# Editing an antibody Fv against YcnE

The target is the putative monooxygenase YcnE from Bacillota: MKTKENLLLNVTYTTKPGKRTEFIKTLTQLGVVEQSKQESGNIRYDYFYPLNSDDQLYLVEIWEDSKALALHTQTEHYKQLQSCKNEYLMHTQIEKFYICTTQ

The starting Fv, numbered sequentially along each chain, is: VH: QITLKESGPTLVKPTQTLTLTCTFSGFSLDTSYVGVSWIRQPPGKALEWLASIKREDRKLNNPSLKSRLTVTKDTSKNQVVLTMTNMDPVDTATYYCARIYLSLDDNTLDVVWGQGTLVTVSS VL: DIQMTQSPSSLSTSVGDRVTITCRASQGISDVLAWYQQKPGKAPKLLIYAASKLESGVASRFSGSGSGTDFTFTISSLQPEDVATYFCQQLLIYPWTFGQGTKLEIK

Co-folded model of the target and the binder:
Amino acid sequence: MKTKENLLLNVTYTTKPGKRTEFIKTLTQLGVVEQSKQESGNIRYDYFYPLNSDDQLYLVEIWEDSKALALHTQTEHYKQLQSCKNEYLMHTQIEKFYICTTQ
Amino acid sequence: QITLKESGPTLVKPTQTLTLTCTFSGFSLDTSYVGVSWIRQPPGKALEWLASIKREDRKLNNPSLKSRLTVTKDTSKNQVVLTMTNMDPVDTATYYCARIYLSLDDNTLDVVWGQGTLVTVSS
Amino acid sequence: DIQMTQSPSSLSTSVGDRVTITCRASQGISDVLAWYQQKPGKAPKLLIYAASKLESGVASRFSGSGSGTDFTFTISSLQPEDVATYFCQQLLIYPWTFGQGTKLEIK
Repeated sequence: MKTKENLLLNVTYTTKPGKRTEFIKTLTQLGVVEQSKQESGNIRYDYFYPLNSDDQLYLVEIWEDSKALALHTQTEHYKQLQSCKNEYLMHTQIEKFYICTTQ
Repeated sequence: QITLKESGPTLVKPTQTLTLTCTFSGFSLDTSYVGVSWIRQPPGKALEWLASIKREDRKLNNPSLKSRLTVTKDTSKNQVVLTMTNMDPVDTATYYCARIYLSLDDNTLDVVWGQGTLVTVSS
Repeated sequence: DIQMTQSPSSLSTSVGDRVTITCRASQGISDVLAWYQQKPGKAPKLLIYAASKLESGVASRFSGSGSGTDFTFTISSLQPEDVATYFCQQLLIYPWTFGQGTKLEIK
């Protein structure tokens, strides 16, 4: 069976001191997770807390392909997230991978 | 040669649970970009997407139907099953299953419909 | 949810005429839009995908155009066998939604 390459993004947000909880509230109010999961090309969109930091938030995204990610960046919920980053974040790190799934 | 066929009861009483089975051949749900979707059409009205199931048991349900819908698959039988609880006369419709191949990167859509089954909800 | 508003709801015209049907999406869907033909008692048949690409085996008199929110479906010269209801569908964001349909008849 021929496998397909998906796009994996590991995103680490470093928040301004004391701002992580407020950032999470804003993400929830904007509905970013729910709306991203409704995109036809989305496979995964989930936030995670790191065990040993109060100022970081991890996001794992899996997209079917590069076009799915490009369309995601044109959505209203993506633009809303981008517009609030300067208020809450000091740094964003993104690791991008092409992955194969088998089964 | 891809085929899909819907099977199940054609008459259901209000409040009962509807179970429909889509039996398919000529493709695998383990394939990228491929899903099986349930879509219904009330007589004389627009089509309404109900649910989809894709590889790795990924499921999506129409939120307008809340928790009434369950979609499952049995890959050993090439079947997808839709369960819809608390049926009402407004749910009277032709129910279709369809194979939908959608690749955004290739800008490609391919759709194969089953023949559909009319389900009437009446006392 | 993305609402698809289709116009007109019905149309009666003559063999050989040019037919135009429009769909408008309540928010941008890029070109992730399909057009279907449906005859009474039958499942829909895909005619156009990606807003403008003709499905294999579909007559060249059918065409589509548009991107973003405004889409047009055209039959260049109406034939008797084209009597049917026509629907658009967006497939970018779940729930996938359909236009309400245009019933096409011949006078």

All structures and outcomes here come from computational prediction, with no measurement of binding.

## 1. Heavy L104F

What happens when this CDR-H3 leucine becomes phenylalanine?

Prediction: Heavy L104F is expected to enhance affinity. Leucine packs against K67, A68 and L71 on a target helix. Phenylalanine keeps these contacts, reaches target loop residues S40 and G41, and adds a backbone hydrogen bond to target D65. Heavy K54 also gains a bond to the target S40 backbone. The ring probably fills the space between helix and loop better. This variant becomes the parent.

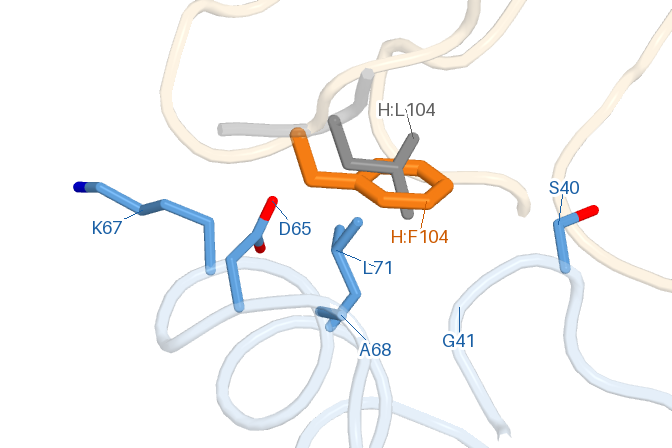
Heavy L104F with target S40, G41, D65, K67, A68 and L71, showing the old side chain in gray, the new in orange and target residues in blue. The close-ups each come from a single predicted structure, whose polar contacts are dashed; some don't hold up in repeat predictions, and the text doesn't count them.

## 2. Heavy Y33M

How does methionine compare with tyrosine here in CDR-H1?

Prediction: Heavy Y33M is expected to give a weaker binder. Tyrosine rests against target K4 and E64 and hydrogen-bonds to D65. Methionine, lacking both ring and hydroxyl, retains only the K4 contact, which likely explains the cost.

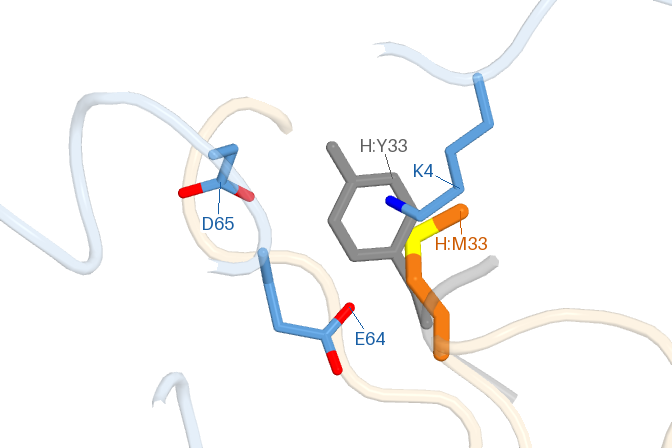
Heavy Y33M beside target K4, E64 and D65.

## 3. Light L92S

What does serine do in place of this CDR-L3 leucine?

Prediction: Light L92S is predicted to be highly damaging. The backbone hydrogen bonds to target S40 survive, but packing against target L71 disappears. That hydrophobic contact seems to be worth much more than a new salt bridge between heavy D106 and target K2.

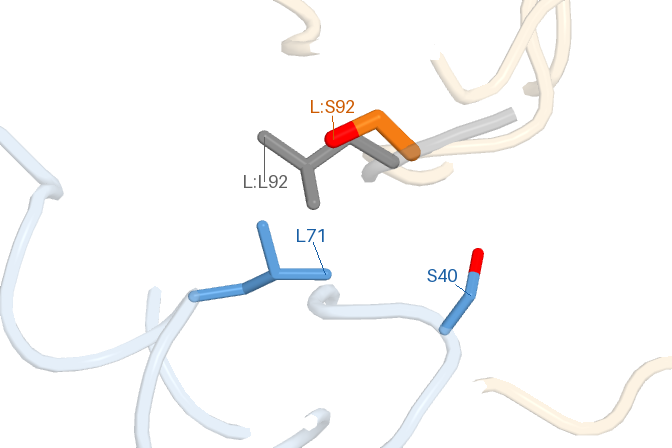
Light L92S with target S40 and L71.

## 4. Heavy D105Y

What follows from exchanging this CDR-H3 aspartate for tyrosine?

Prediction: Heavy D105Y is expected to reduce affinity sharply. Tyrosine removes a negative charge near target D65 and keeps the backbone bond to it, but loses the packing there and a hydrogen bond to the target K67 backbone. The Fv also shifts, trading several contacts elsewhere. Aspartate's compact fit and bonding apparently outweigh any repulsion.

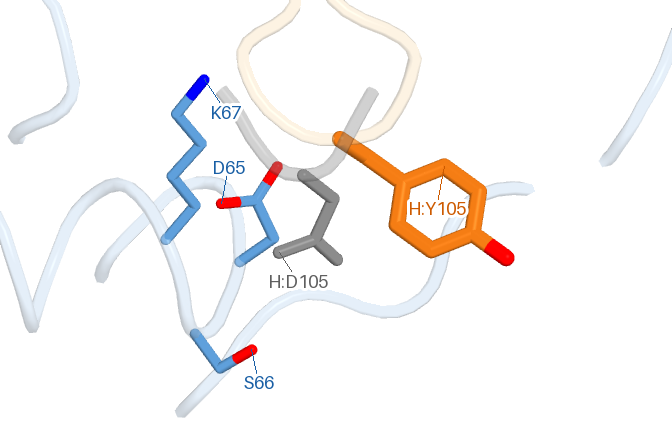
Heavy D105Y near target D65, S66 and K67.

## 5. Light Y94M

How does methionine fare at this CDR-L3 position?

Prediction: The light Y94M variant is expected to be a much weaker binder. Both residues form a main-chain hydrogen bond with target Q38, but only tyrosine packs against Q38 and S40. Its flat ring probably offers a surface that flexible methionine cannot match.

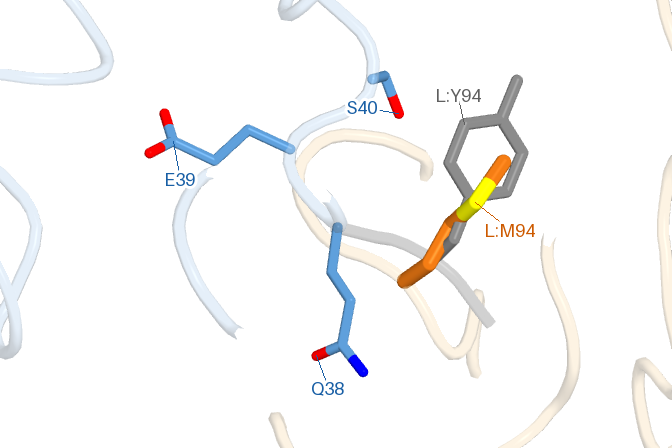
Light Y94M alongside target Q38, E39 and S40.

## 6. Heavy S32A

What is the effect of removing this CDR-H1 hydroxyl?

Prediction: Heavy S32A is predicted to be tolerated, with little change. Alanine lies against target K4 as serine does, and heavy Y33 picks up a hydrogen bond to that lysine. The serine hydroxyl appears dispensable, but the edit is not carried forward.

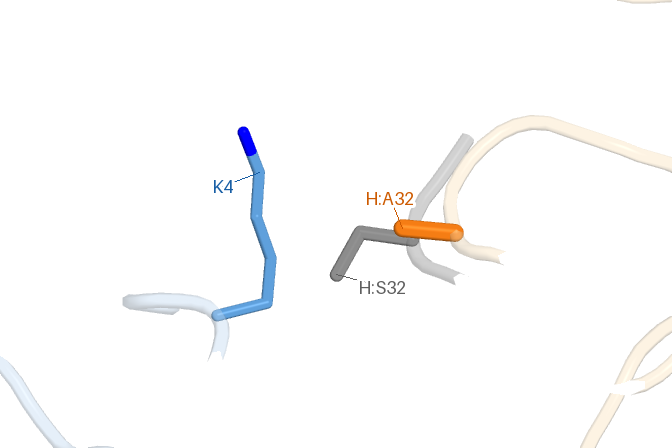
Heavy S32A next to target K4.

## 7. Heavy E56N

What if this CDR-H2 glutamate becomes a shorter, neutral asparagine?

Prediction: Heavy E56N is expected to leave affinity about the same. Glutamate packs against Q103, the last residue of the target sequence, while asparagine only grazes it. This terminal contact seems to contribute little, and the parent stays.

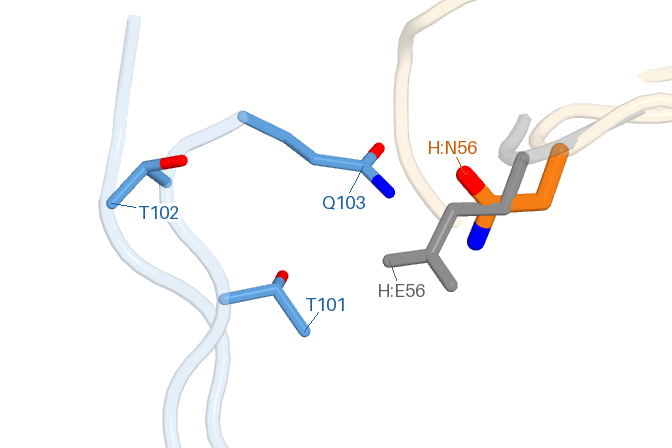
Heavy E56N with target T101, T102 and Q103.

## 8. Heavy Y33T

How does a smaller hydroxyl-bearing residue compare with the CDR-H1 tyrosine?

Prediction: Heavy Y33T is expected to reduce affinity. Like methionine, threonine keeps the contact with target K4 but loses the E64 packing and D65 hydrogen bond. A hydroxyl alone seems insufficient without the ring's reach.

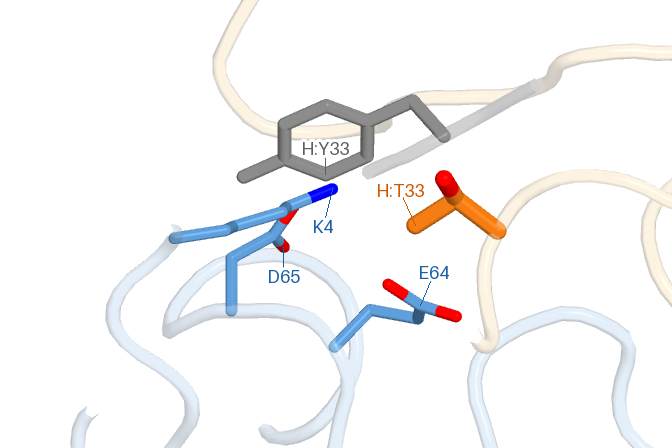
Heavy Y33T with target K4, E64 and D65.

## 9. Heavy L60F

What comes of replacing this CDR-H2 leucine with an aromatic residue?

Prediction: Heavy L60F is predicted to be advantageous. Leucine has no consistent contact with the target, whereas phenylalanine brushes its helical residues K37 and Q38. Meanwhile, light Y94 stops packing against target S40. These small changes do not clearly explain the gain. The variant becomes the parent, carrying heavy L60F + L104F.

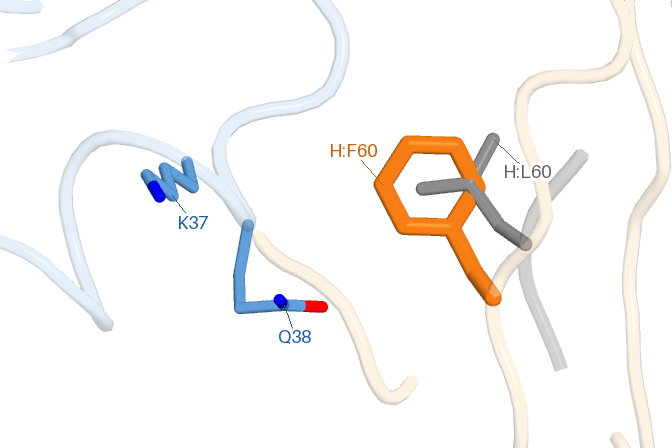
Heavy L60F near target K37 and Q38.

## 10. Heavy R58Q

What happens when glutamine replaces this CDR-H2 arginine?

Prediction: Heavy R58Q is expected to reduce affinity greatly. The hydrogen bond to the target N42 backbone remains, but packing against target I43 goes, as does light V32's contact with target L71. New contacts from heavy Y33 to target N6 and I43 do not compensate. Arginine's length, and perhaps its positive charge near target E64, seem important.

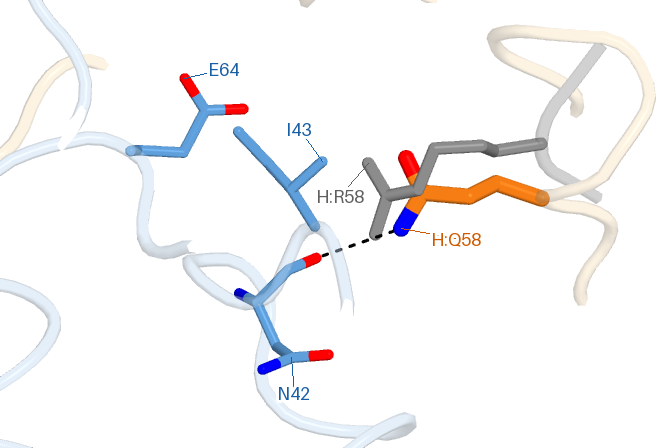
Heavy R58Q with target N42, I43 and E64.

## 11. Heavy S32K

How does a long, positive side chain fare in place of the CDR-H1 serine?

Prediction: The heavy S32K variant is expected to be a stronger binder. In this parent, serine makes only slight contact with target K4. Lysine packs against target T3 and hydrogen-bonds to the backbones of target K4, E5 and E64, while heavy D105 gains packing against target K67. The benefit plausibly comes from an amino group reaching carbonyls beyond the range of serine or alanine. This edit joins the parent.

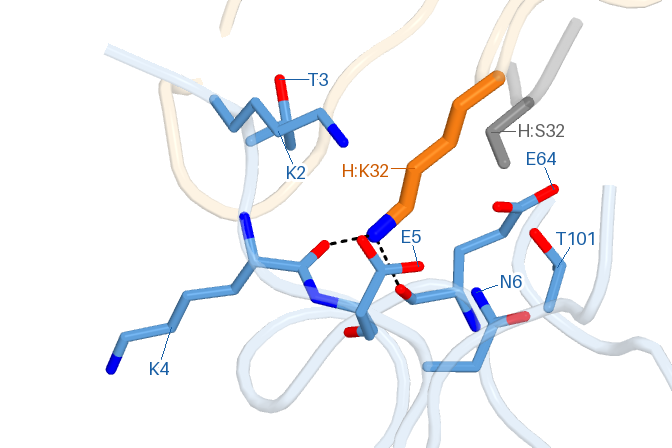
Heavy S32K among target residues including T3, K4, E5 and E64.

## 12. Heavy S103R

What does a similar change do to a CDR-H3 serine?

Prediction: Heavy S103R is predicted to be severely damaging. Serine skims target D65, but arginine finds no lasting partner despite its complementary charge. Heavy K32 loses its bonds to the target backbone, although heavy Y33 gains contacts with target N6 and I43. The added bulk may act indirectly by disturbing CDR-H1.

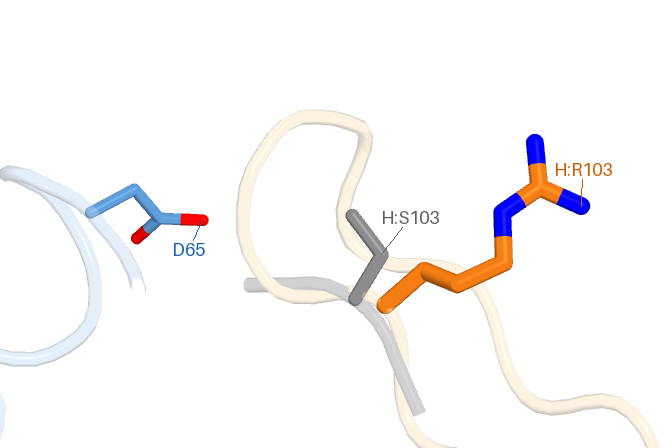
Heavy S103R beside target D65.

## 13. Light E55Q

What results from neutralizing this CDR-L2 glutamate?

Prediction: Light E55Q is predicted to be neutral. Neither residue engages the target steadily. The salt bridge from heavy K54 to target E64 disappears without evident cost. The parent is retained.

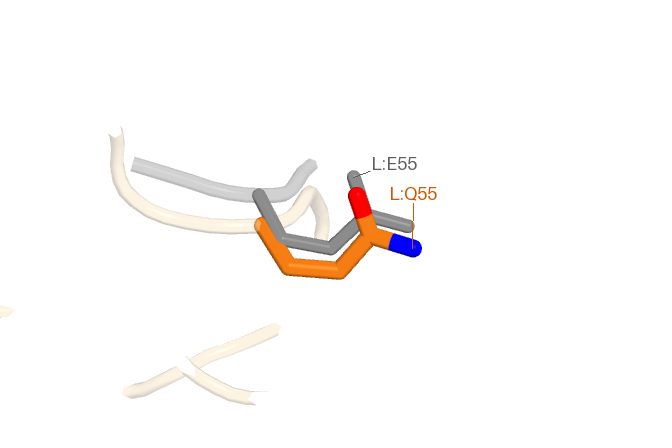
Light E55Q, with no target residue close enough to draw.

## 14. Light S30V

How does valine compare with serine here in CDR-L1?

Prediction: With light S30V, affinity is expected to be essentially unchanged. Valine turns a glancing approach to target L71 and Q74 into packing, so closer contact alone need not help. The edit is not kept.

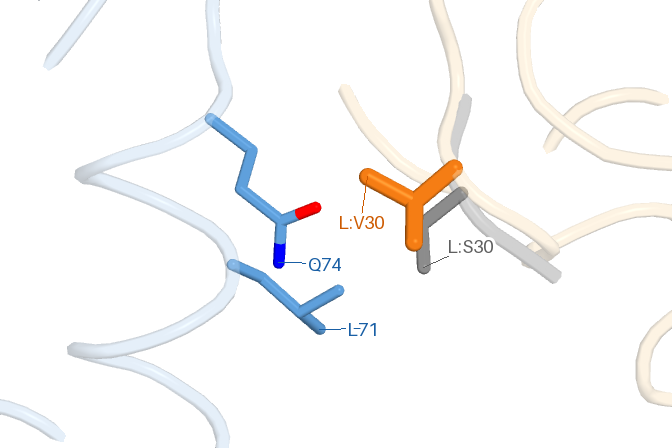
Light S30V with target L71 and Q74.

## 15. Heavy F104Y

What does adding a hydroxyl to the CDR-H3 phenylalanine do?

Prediction: Heavy F104Y is expected to give a weaker binder. Tyrosine preserves the ring's contacts and adds others, including hydrogen bonds to target D65 and the target G41 backbone. Heavy K54 loses its salt bridge to target E64, but that loss is tolerated in variant 13. The contacts thus leave the result unexplained, though burying a polar hydroxyl may cost more than its bond returns.

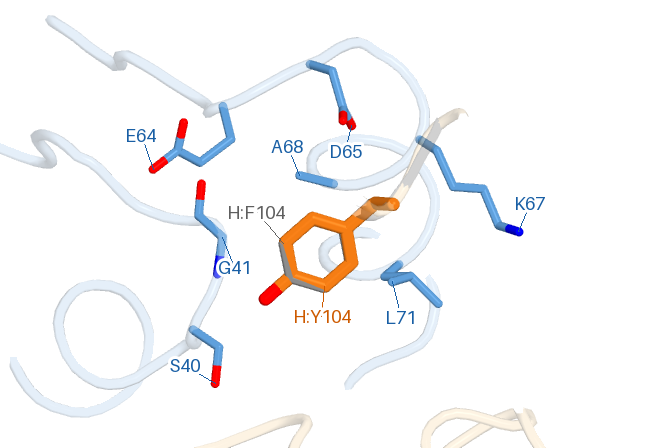
Heavy F104Y amid target S40, G41, E64, D65, K67, A68 and L71.

## 16. Heavy F60N

What if the CDR-H2 phenylalanine becomes asparagine?

Prediction: Heavy F60N is predicted to be damaging. Both residues only brush target K37 and Q38. Elsewhere, heavy K54, heavy D105 and light V32 lose contacts with target S40, K67 and L71, respectively. Heavy K32 and Y33 gain contacts with target E64, but negative heavy E56 also approaches it. Since phenylalanine outperforms both leucine and asparagine, its ring may help seat the wider interface.

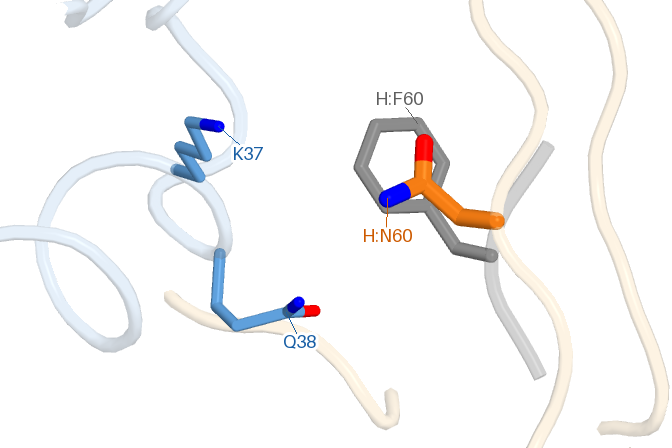
Heavy F60N near target K37 and Q38.

## What the predictions favor

The best design carries heavy S32K + L60F + L104F and is expected to be a much stronger binder than the starting Fv: VH: QITLKESGPTLVKPTQTLTLTCTFSGFSLDTKYVGVSWIRQPPGKALEWLASIKREDRKFNNPSLKSRLTVTKDTSKNQVVLTMTNMDPVDTATYYCARIYLSFDDNTLDVVWGQGTLVTVSS VL: DIQMTQSPSSLSTSVGDRVTITCRASQGISDVLAWYQQKPGKAPKLLIYAASKLESGVASRFSGSGSGTDFTFTISSLQPEDVATYFCQQLLIYPWTFGQGTKLEIK

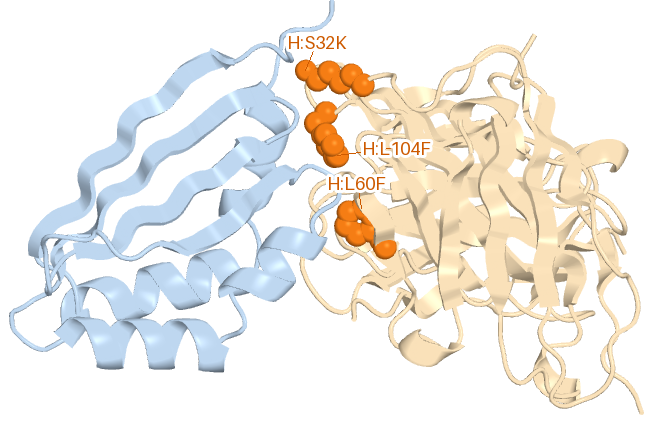
The final complex, with the target in pale blue, the binder in pale orange and the side chains of heavy S32K + L60F + L104F as orange spheres.

The predictions favor a binder that spans target Q38 to I43 and E64 to L71. Phenylalanine is preferred at heavy 104, bridging these segments. Leucine at light 92 covers target L71, tyrosine at light 94 lies against target Q38, and the CDR-L3 backbone hydrogen-bonds to target Q38 and S40.

Around this core, the favored residues are lysine at heavy 32 to reach the target backbone, tyrosine at heavy 33 for target E64 and D65, arginine at heavy 58 for target N42, I43 and E64, and aspartate at heavy 105 for target D65 and K67. Phenylalanine is also preferred at heavy 60, despite little direct contact.

The predictions argue against giving up the ring at heavy 33, heavy 60 or light 94, shortening light L92 or heavy R58, adding a hydroxyl to heavy F104, and introducing bulky residues such as arginine at heavy 103 or tyrosine at heavy 105. The edits tried at heavy 56, light 30 and light 55 are expected to make little difference.